A phenylalanine sits in a loop near the N-terminus of our target, an Asp23/Gls24 family envelope stress response protein from Anaerococcus, and a nanobody is modelled against it. All structures and binding effects here are computed rather than measured, so they may be mistaken.

The target: MAREFKYGSVKIANETIETIAKTAAEEINGVVELEELDSKELKKASNISVFEGFVTIDLNLVLRADVNVRKTIKHVQENVKRQVETMTGLLVKRVNVQVNSLKI

The starting nanobody: QVQLVESGGGLVQPGGSLRLSCAASGFTFSSYSMSWVRQAPGEGFEWVSSIFPGGLAIDGDSAKGRFTTSRDDAKNTLYLQMSNLQPEDTGVYYCATFRIVGGIIEFESWGQGTQVTVSS

That phenylalanine, Phe5, meets the binder's framework residues Val37, Phe45 and Trp110. The binder's CDR2 loop faces the target's helices, while its CDR3 loop runs alongside target residues 10 to 12. Each variant makes one edit to the incumbent, the best design so far.

## Valine at 104

Does valine in place of Ile104 give the binder better affinity? No, predicted affinity is about equal, so isoleucine stays. This CDR3 residue rests against the target's Lys11, whereas valine only grazes Ser9, Val10 and Lys11. That packing seems to contribute little.

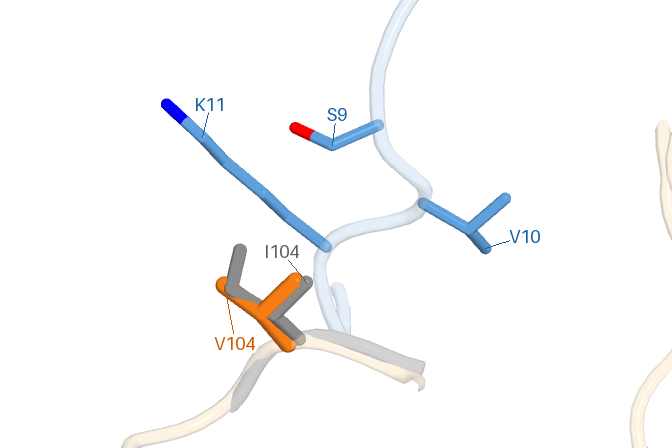
Valine (orange) in place of Ile104 (gray), with target Ser9, Val10 and Lys11 (blue). Here and below, any dashes link polar atoms that lie close in one sampled model; some don't hold up in repeat predictions, and the text doesn't count them.

## Leucine at 105

Will the target be bound less tightly with leucine in place of Ile105? No, more tightly in the prediction, and this variant becomes the incumbent. Leucine keeps the backbone hydrogen bond and packing with target Val10 but loses Ile12. Nearby in CDR3, Gly102 gains a backbone hydrogen bond to target Gly89, and Ile104 reaches target Ser9. Moving the side chain's branch outward may help the loop settle.

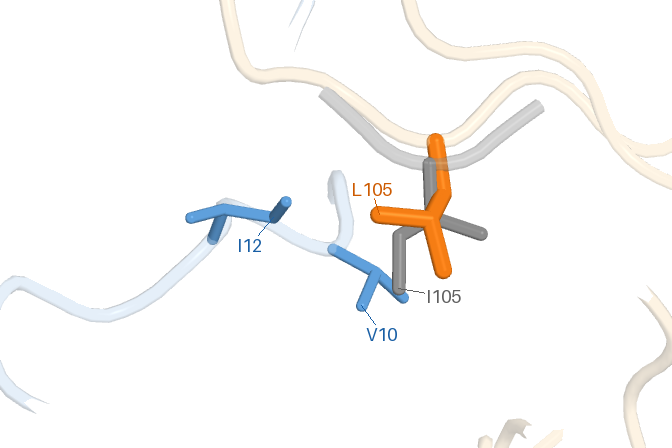
Leucine in place of Ile105, with target Val10 and Ile12.

## Serine at 103

Would serine in place of Gly103 help or hurt? It is predicted to hurt badly. Glycine's backbone hydrogen-bonds to target Ile12 and Thr88. Serine keeps the Ile12 bond and touches target Lys11, but the bonds to Thr88 and Gly89 disappear, perhaps because a side chain distorts this turn.

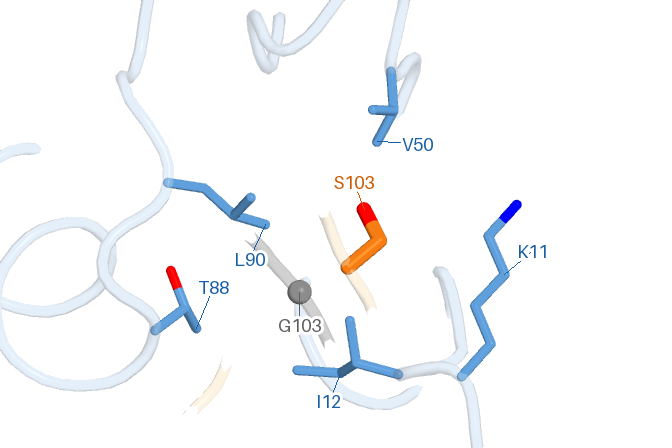
Serine in place of Gly103, with target Lys11, Ile12 and Thr88.

## Alanine at 107

Is binding impaired by alanine in place of Phe107? Yes, predicted binding is severely impaired. This CDR3 ring lies against target Phe5 and Val10, and without it no reliable pose emerges. A methyl group probably cannot fill that hydrophobic space.

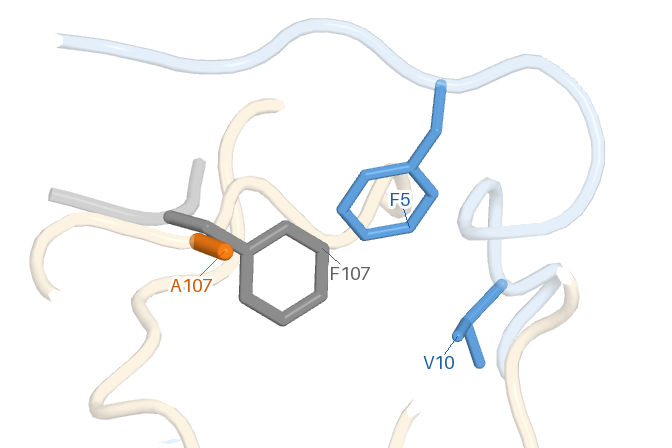
Alanine in place of Phe107, with target Phe5 and Val10.

## Glutamine at 102

Does glutamine in place of Gly102 improve affinity? No, computed affinity is much the same, and glycine stays. The backbone bond to target Gly89 gives way to light contact with Thr88, Gly89 and Leu90, which suggests the bond is dispensable.

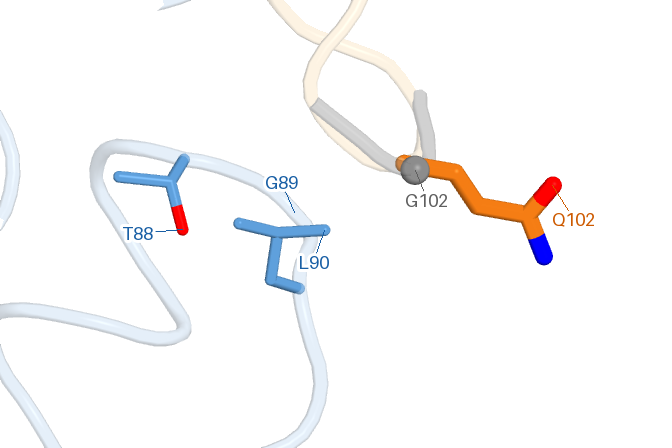
Glutamine in place of Gly102, with target Thr88, Gly89 and Leu90.

## Leucine at 52

Will the target be held less tightly with leucine in place of Phe52? Yes, far less tightly, by prediction. In CDR2, Phe52 presses on Met87 of a target helix, while the variant finds no convincing pose. Hydrophobicity alone seems insufficient without the ring's size or flat face.

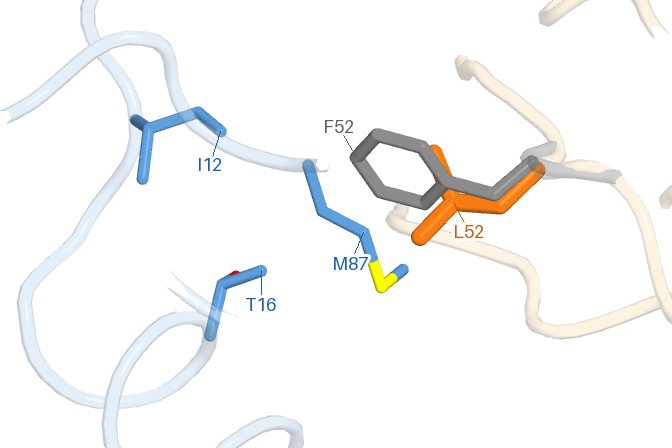
Leucine in place of Phe52, overlaid on the incumbent's pose, with target Ile12, Thr16 and Met87.

## Phenylalanine at 56

Would phenylalanine in place of Leu56 help or hurt? Neither, really, in the model, so leucine stays. This CDR2 residue touches the target's helical Thr19 and Ile20, and the ring adds Thr16 and Met87. The contacts don't explain why wider packing earns nothing.

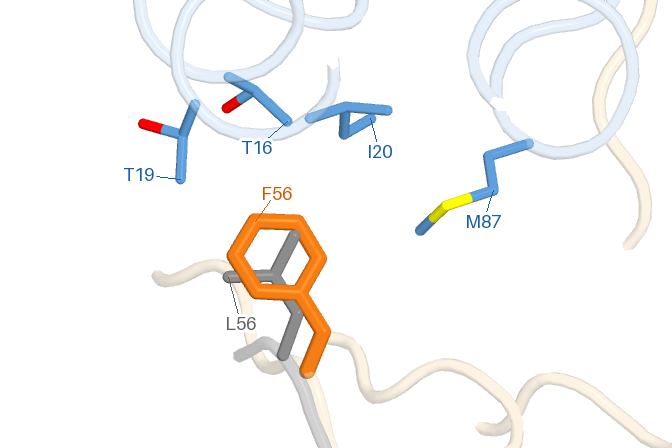
Phenylalanine in place of Leu56, with target Thr16, Thr19, Ile20 and Met87.

## Leucine at 107

Is binding impaired by leucine in place of Phe107? Yes, it is predicted to weaken. Leucine keeps target Phe5 but misses Val10, and the binder's Trp47 takes over from Trp110 against Phe5. It appears to be only a partial substitute for the ring.

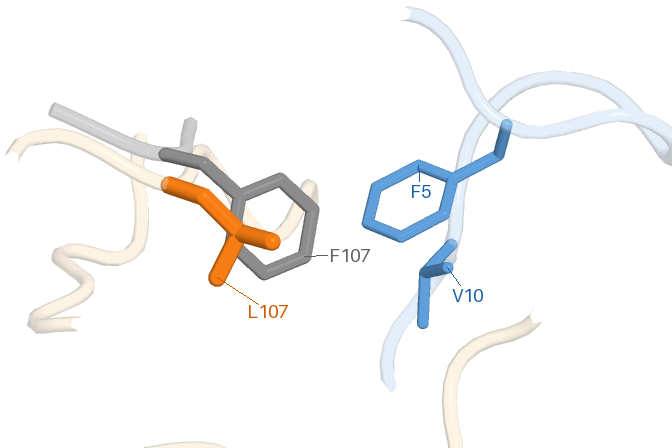
Leucine in place of Phe107, with target Phe5 and Val10.

## Threonine at 102

Does threonine in place of Gly102 give better affinity? No, much poorer predicted affinity. Where glycine bonds to target Gly89, this variant has no dependable pose. Unlike glutamine, threonine branches right beside the backbone, which may strain the turn.

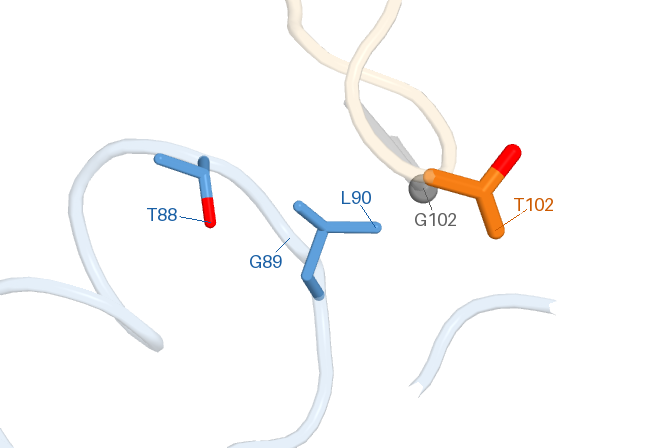
Threonine in place of Gly102, with target Thr88, Gly89 and Leu90.

## Glutamate at 52

Will the grip loosen with glutamate in place of Phe52? Yes, it is expected to loosen greatly, and no credible pose appears. A charged group that prefers water is probably a poor replacement for a ring against target Met87.

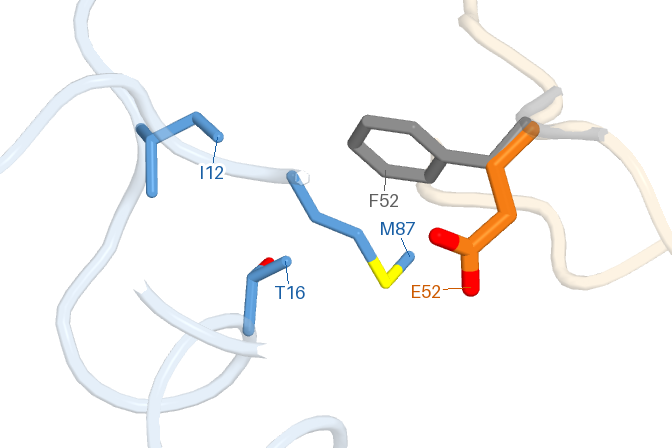
Glutamate in place of Phe52, overlaid on the incumbent's pose, with target Ile12, Thr16 and Met87.

## Histidine at 56

Would histidine in place of Leu56 help or hurt? It hurts modelled binding sharply. Histidine has no lasting contact to replace leucine's with target Thr19 and Ile20, the binder shifts, and CDR3 loses its bonds to target Thr88 and Gly89. Since phenylalanine fits, polarity is a likelier cause than bulk.

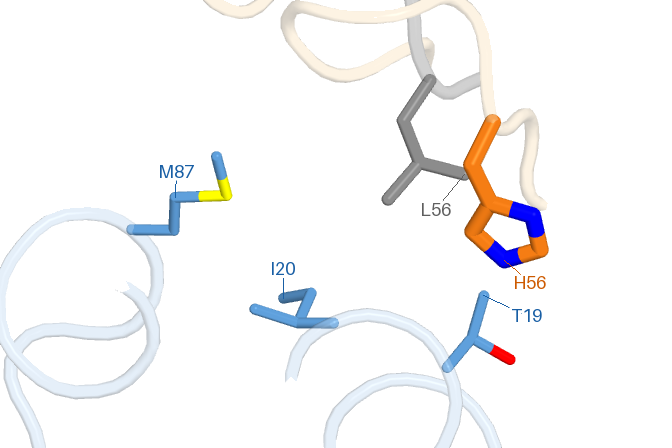
Histidine in place of Leu56, with target Thr19, Ile20 and Met87.

## Glutamate at 100

Is binding impaired by glutamate in place of Ile100? Yes, heavily, in the prediction. This CDR3 isoleucine nestles against target Ile12 and Thr88, and the variant cannot be placed reliably. Burying a charge there is probably costly.

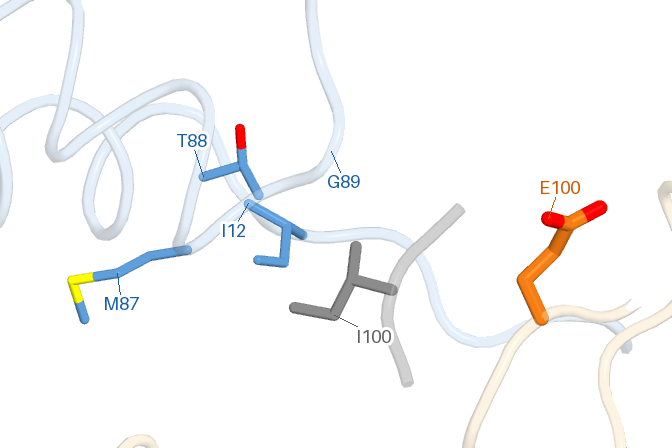
Glutamate in place of Ile100, overlaid on the incumbent's pose, with target Ile12 and Thr88.

## Phenylalanine at 103

Does phenylalanine in place of Gly103 raise affinity? No, predicted affinity is about level, so glycine remains. As with serine, the bond to target Ile12 survives while those to Thr88 and Gly89 go. The ring, however, reaches target Ile12, Val50, Gly53, Val55 and Leu90, and this hydrophobic packing may repay the loss.

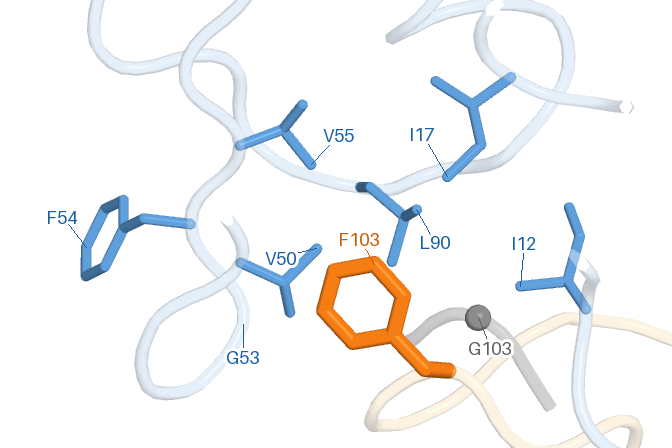
Phenylalanine in place of Gly103, with target Ile12, Val50, Gly53, Val55 and Leu90.

## Valine at 107

Will the target be bound less tightly with valine in place of Phe107? Yes, far less tightly as computed, with no trustworthy pose. Valine is shorter than leucine and presumably falls further short of spanning target Phe5 and Val10.

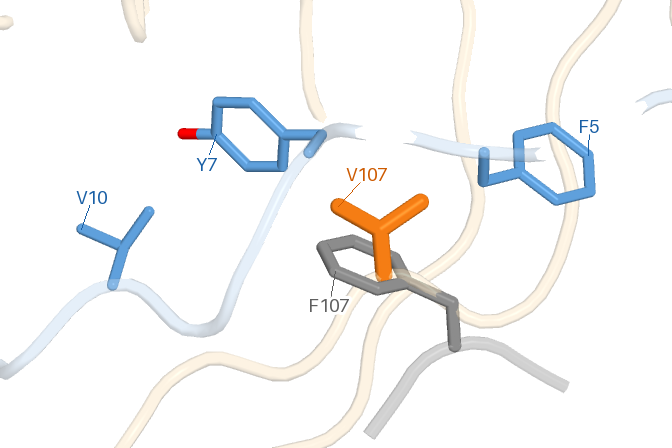
Valine in place of Phe107, with target Phe5, Tyr7 and Val10.

## Tyrosine at 100

Would tyrosine in place of Ile100 help or hurt? It is predicted to hurt a great deal. Tyrosine loses target Ile12 and Thr88 and finds no stable partner. The binder moves, breaking framework contacts with target Arg3, Glu4 and Phe5. The ring is probably too large.

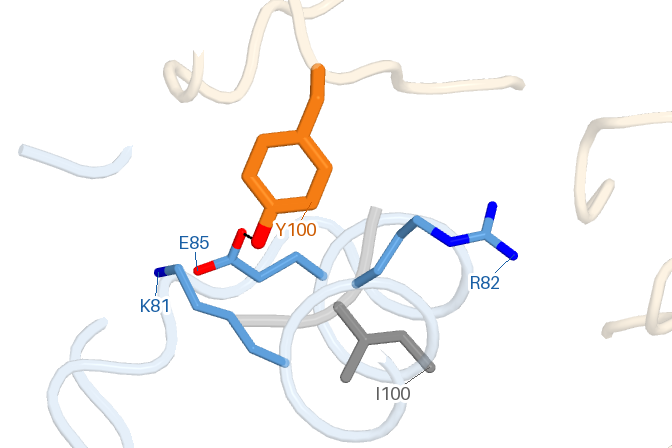
Tyrosine in place of Ile100, with the incumbent overlaid on the variant's pose, beside target Lys81, Arg82 and Glu85.

## Serine at 58

Is binding impaired by serine in place of Ile58? Yes, modelled binding suffers. Either CDR2 side chain touches target Thr16, and serine even adds a hydrogen bond to it, but CDR3's bond to target Gly89 is lost. The new bond may not make up for the smaller nonpolar surface.

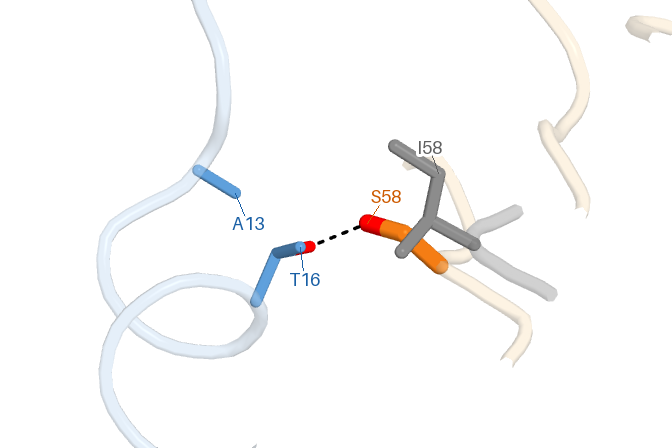
Serine in place of Ile58, with target Ala13 and Thr16.

## Glutamate at 102

Does glutamate in place of Gly102 bring better affinity? No, expected affinity is about equal, and the incumbent stands. Like glutamine, it trades the bond to target Gly89 for glancing contact with Thr88, Gly89 and Leu90. Charge seems acceptable here.

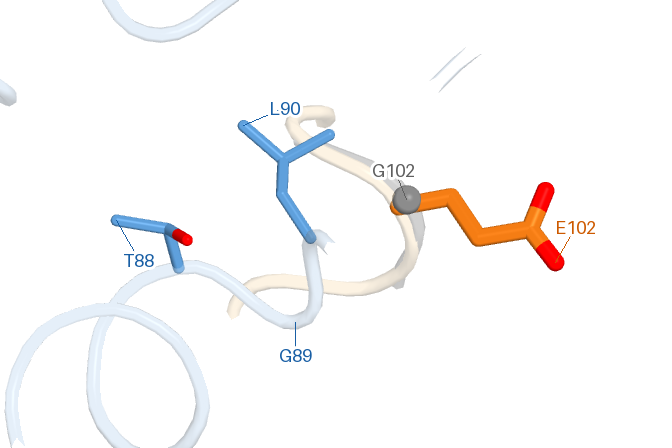
Glutamate in place of Gly102, with target Thr88, Gly89 and Leu90.

## Valine at 100

Will the target be held less tightly with valine in place of Ile100? No, more tightly by prediction, making this the new incumbent. Both residues lie against target Ile12 and Thr88, so the contacts don't explain the gain. The smaller one may simply fit more comfortably.

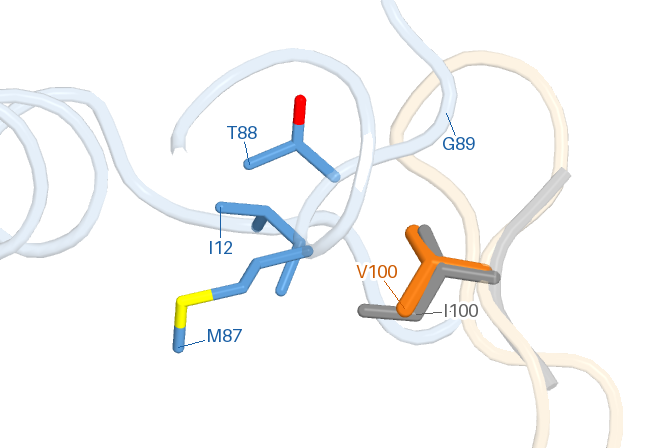
Valine in place of Ile100, with target Ile12 and Thr88.

## Valine at 104, revisited

With Val100 aboard, would valine in place of Ile104 help or hurt? Neither, the prediction says, and isoleucine stays. Packing against target Ser9 and Lys11 fades to a light brush along Ser9, Val10 and Lys11, again at no apparent cost.

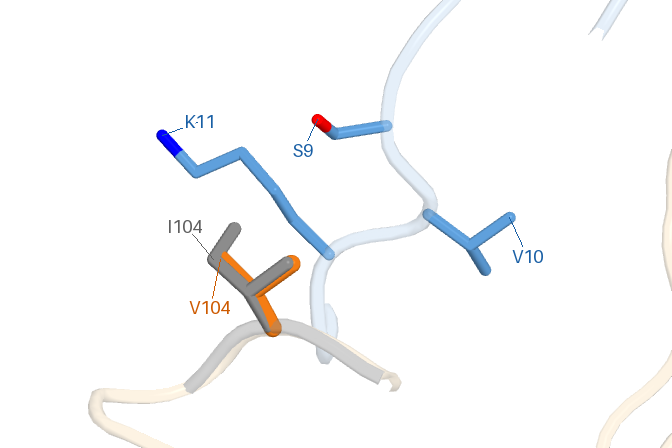
Valine in place of Ile104, with target Ser9, Val10 and Lys11.

## What the target wants

The best design carries leucine in place of Ile105 and valine in place of Ile100. It is predicted to bind far better than the starting nanobody, with moderate confidence in the modelled interface.

Its sequence: QVQLVESGGGLVQPGGSLRLSCAASGFTFSSYSMSWVRQAPGEGFEWVSSIFPGGLAIDGDSAKGRFTTSRDDAKNTLYLQMSNLQPEDTGVYYCATFRVVGGILEFESWGQGTQVTVSS

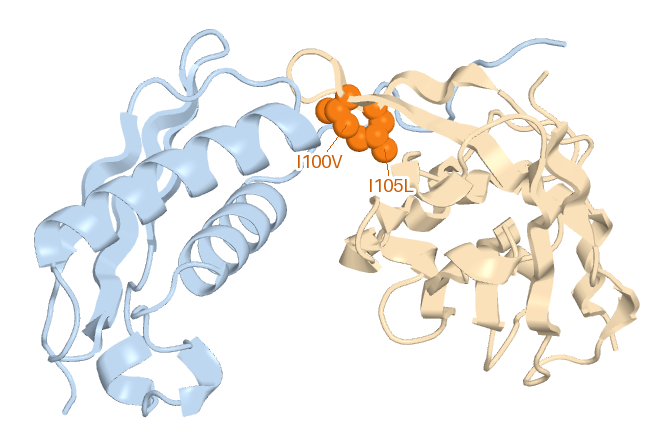
The final complex, with the target pale blue, the binder pale orange, and binder Val100 and Leu105 as orange spheres.

The predictions favor well-fitted hydrophobic side chains supported by backbone hydrogen bonds. The framework gathers around target Phe5, while CDR3 pairs with the backbone at target Val10, Ile12, Thr88 and Gly89. Among the residues tried, phenylalanine does best at binder position 107, against target Phe5 and Val10, and at 52, against target Met87. Binder position 100 prefers compact valine, 105 prefers leucine, 56 accepts leucine or phenylalanine, and 58 favors isoleucine over serine.

There is more freedom at binder position 104, which takes isoleucine or valine, and at 102, which tolerates glutamine or glutamate. Position 103 accepts glycine or a phenylalanine that finds packing of its own. The predictions argue against giving up the rings at 52 and 107, adding charge or bulk at 100, placing polar residues at 56 or 58, and putting threonine at 102 or serine at 103.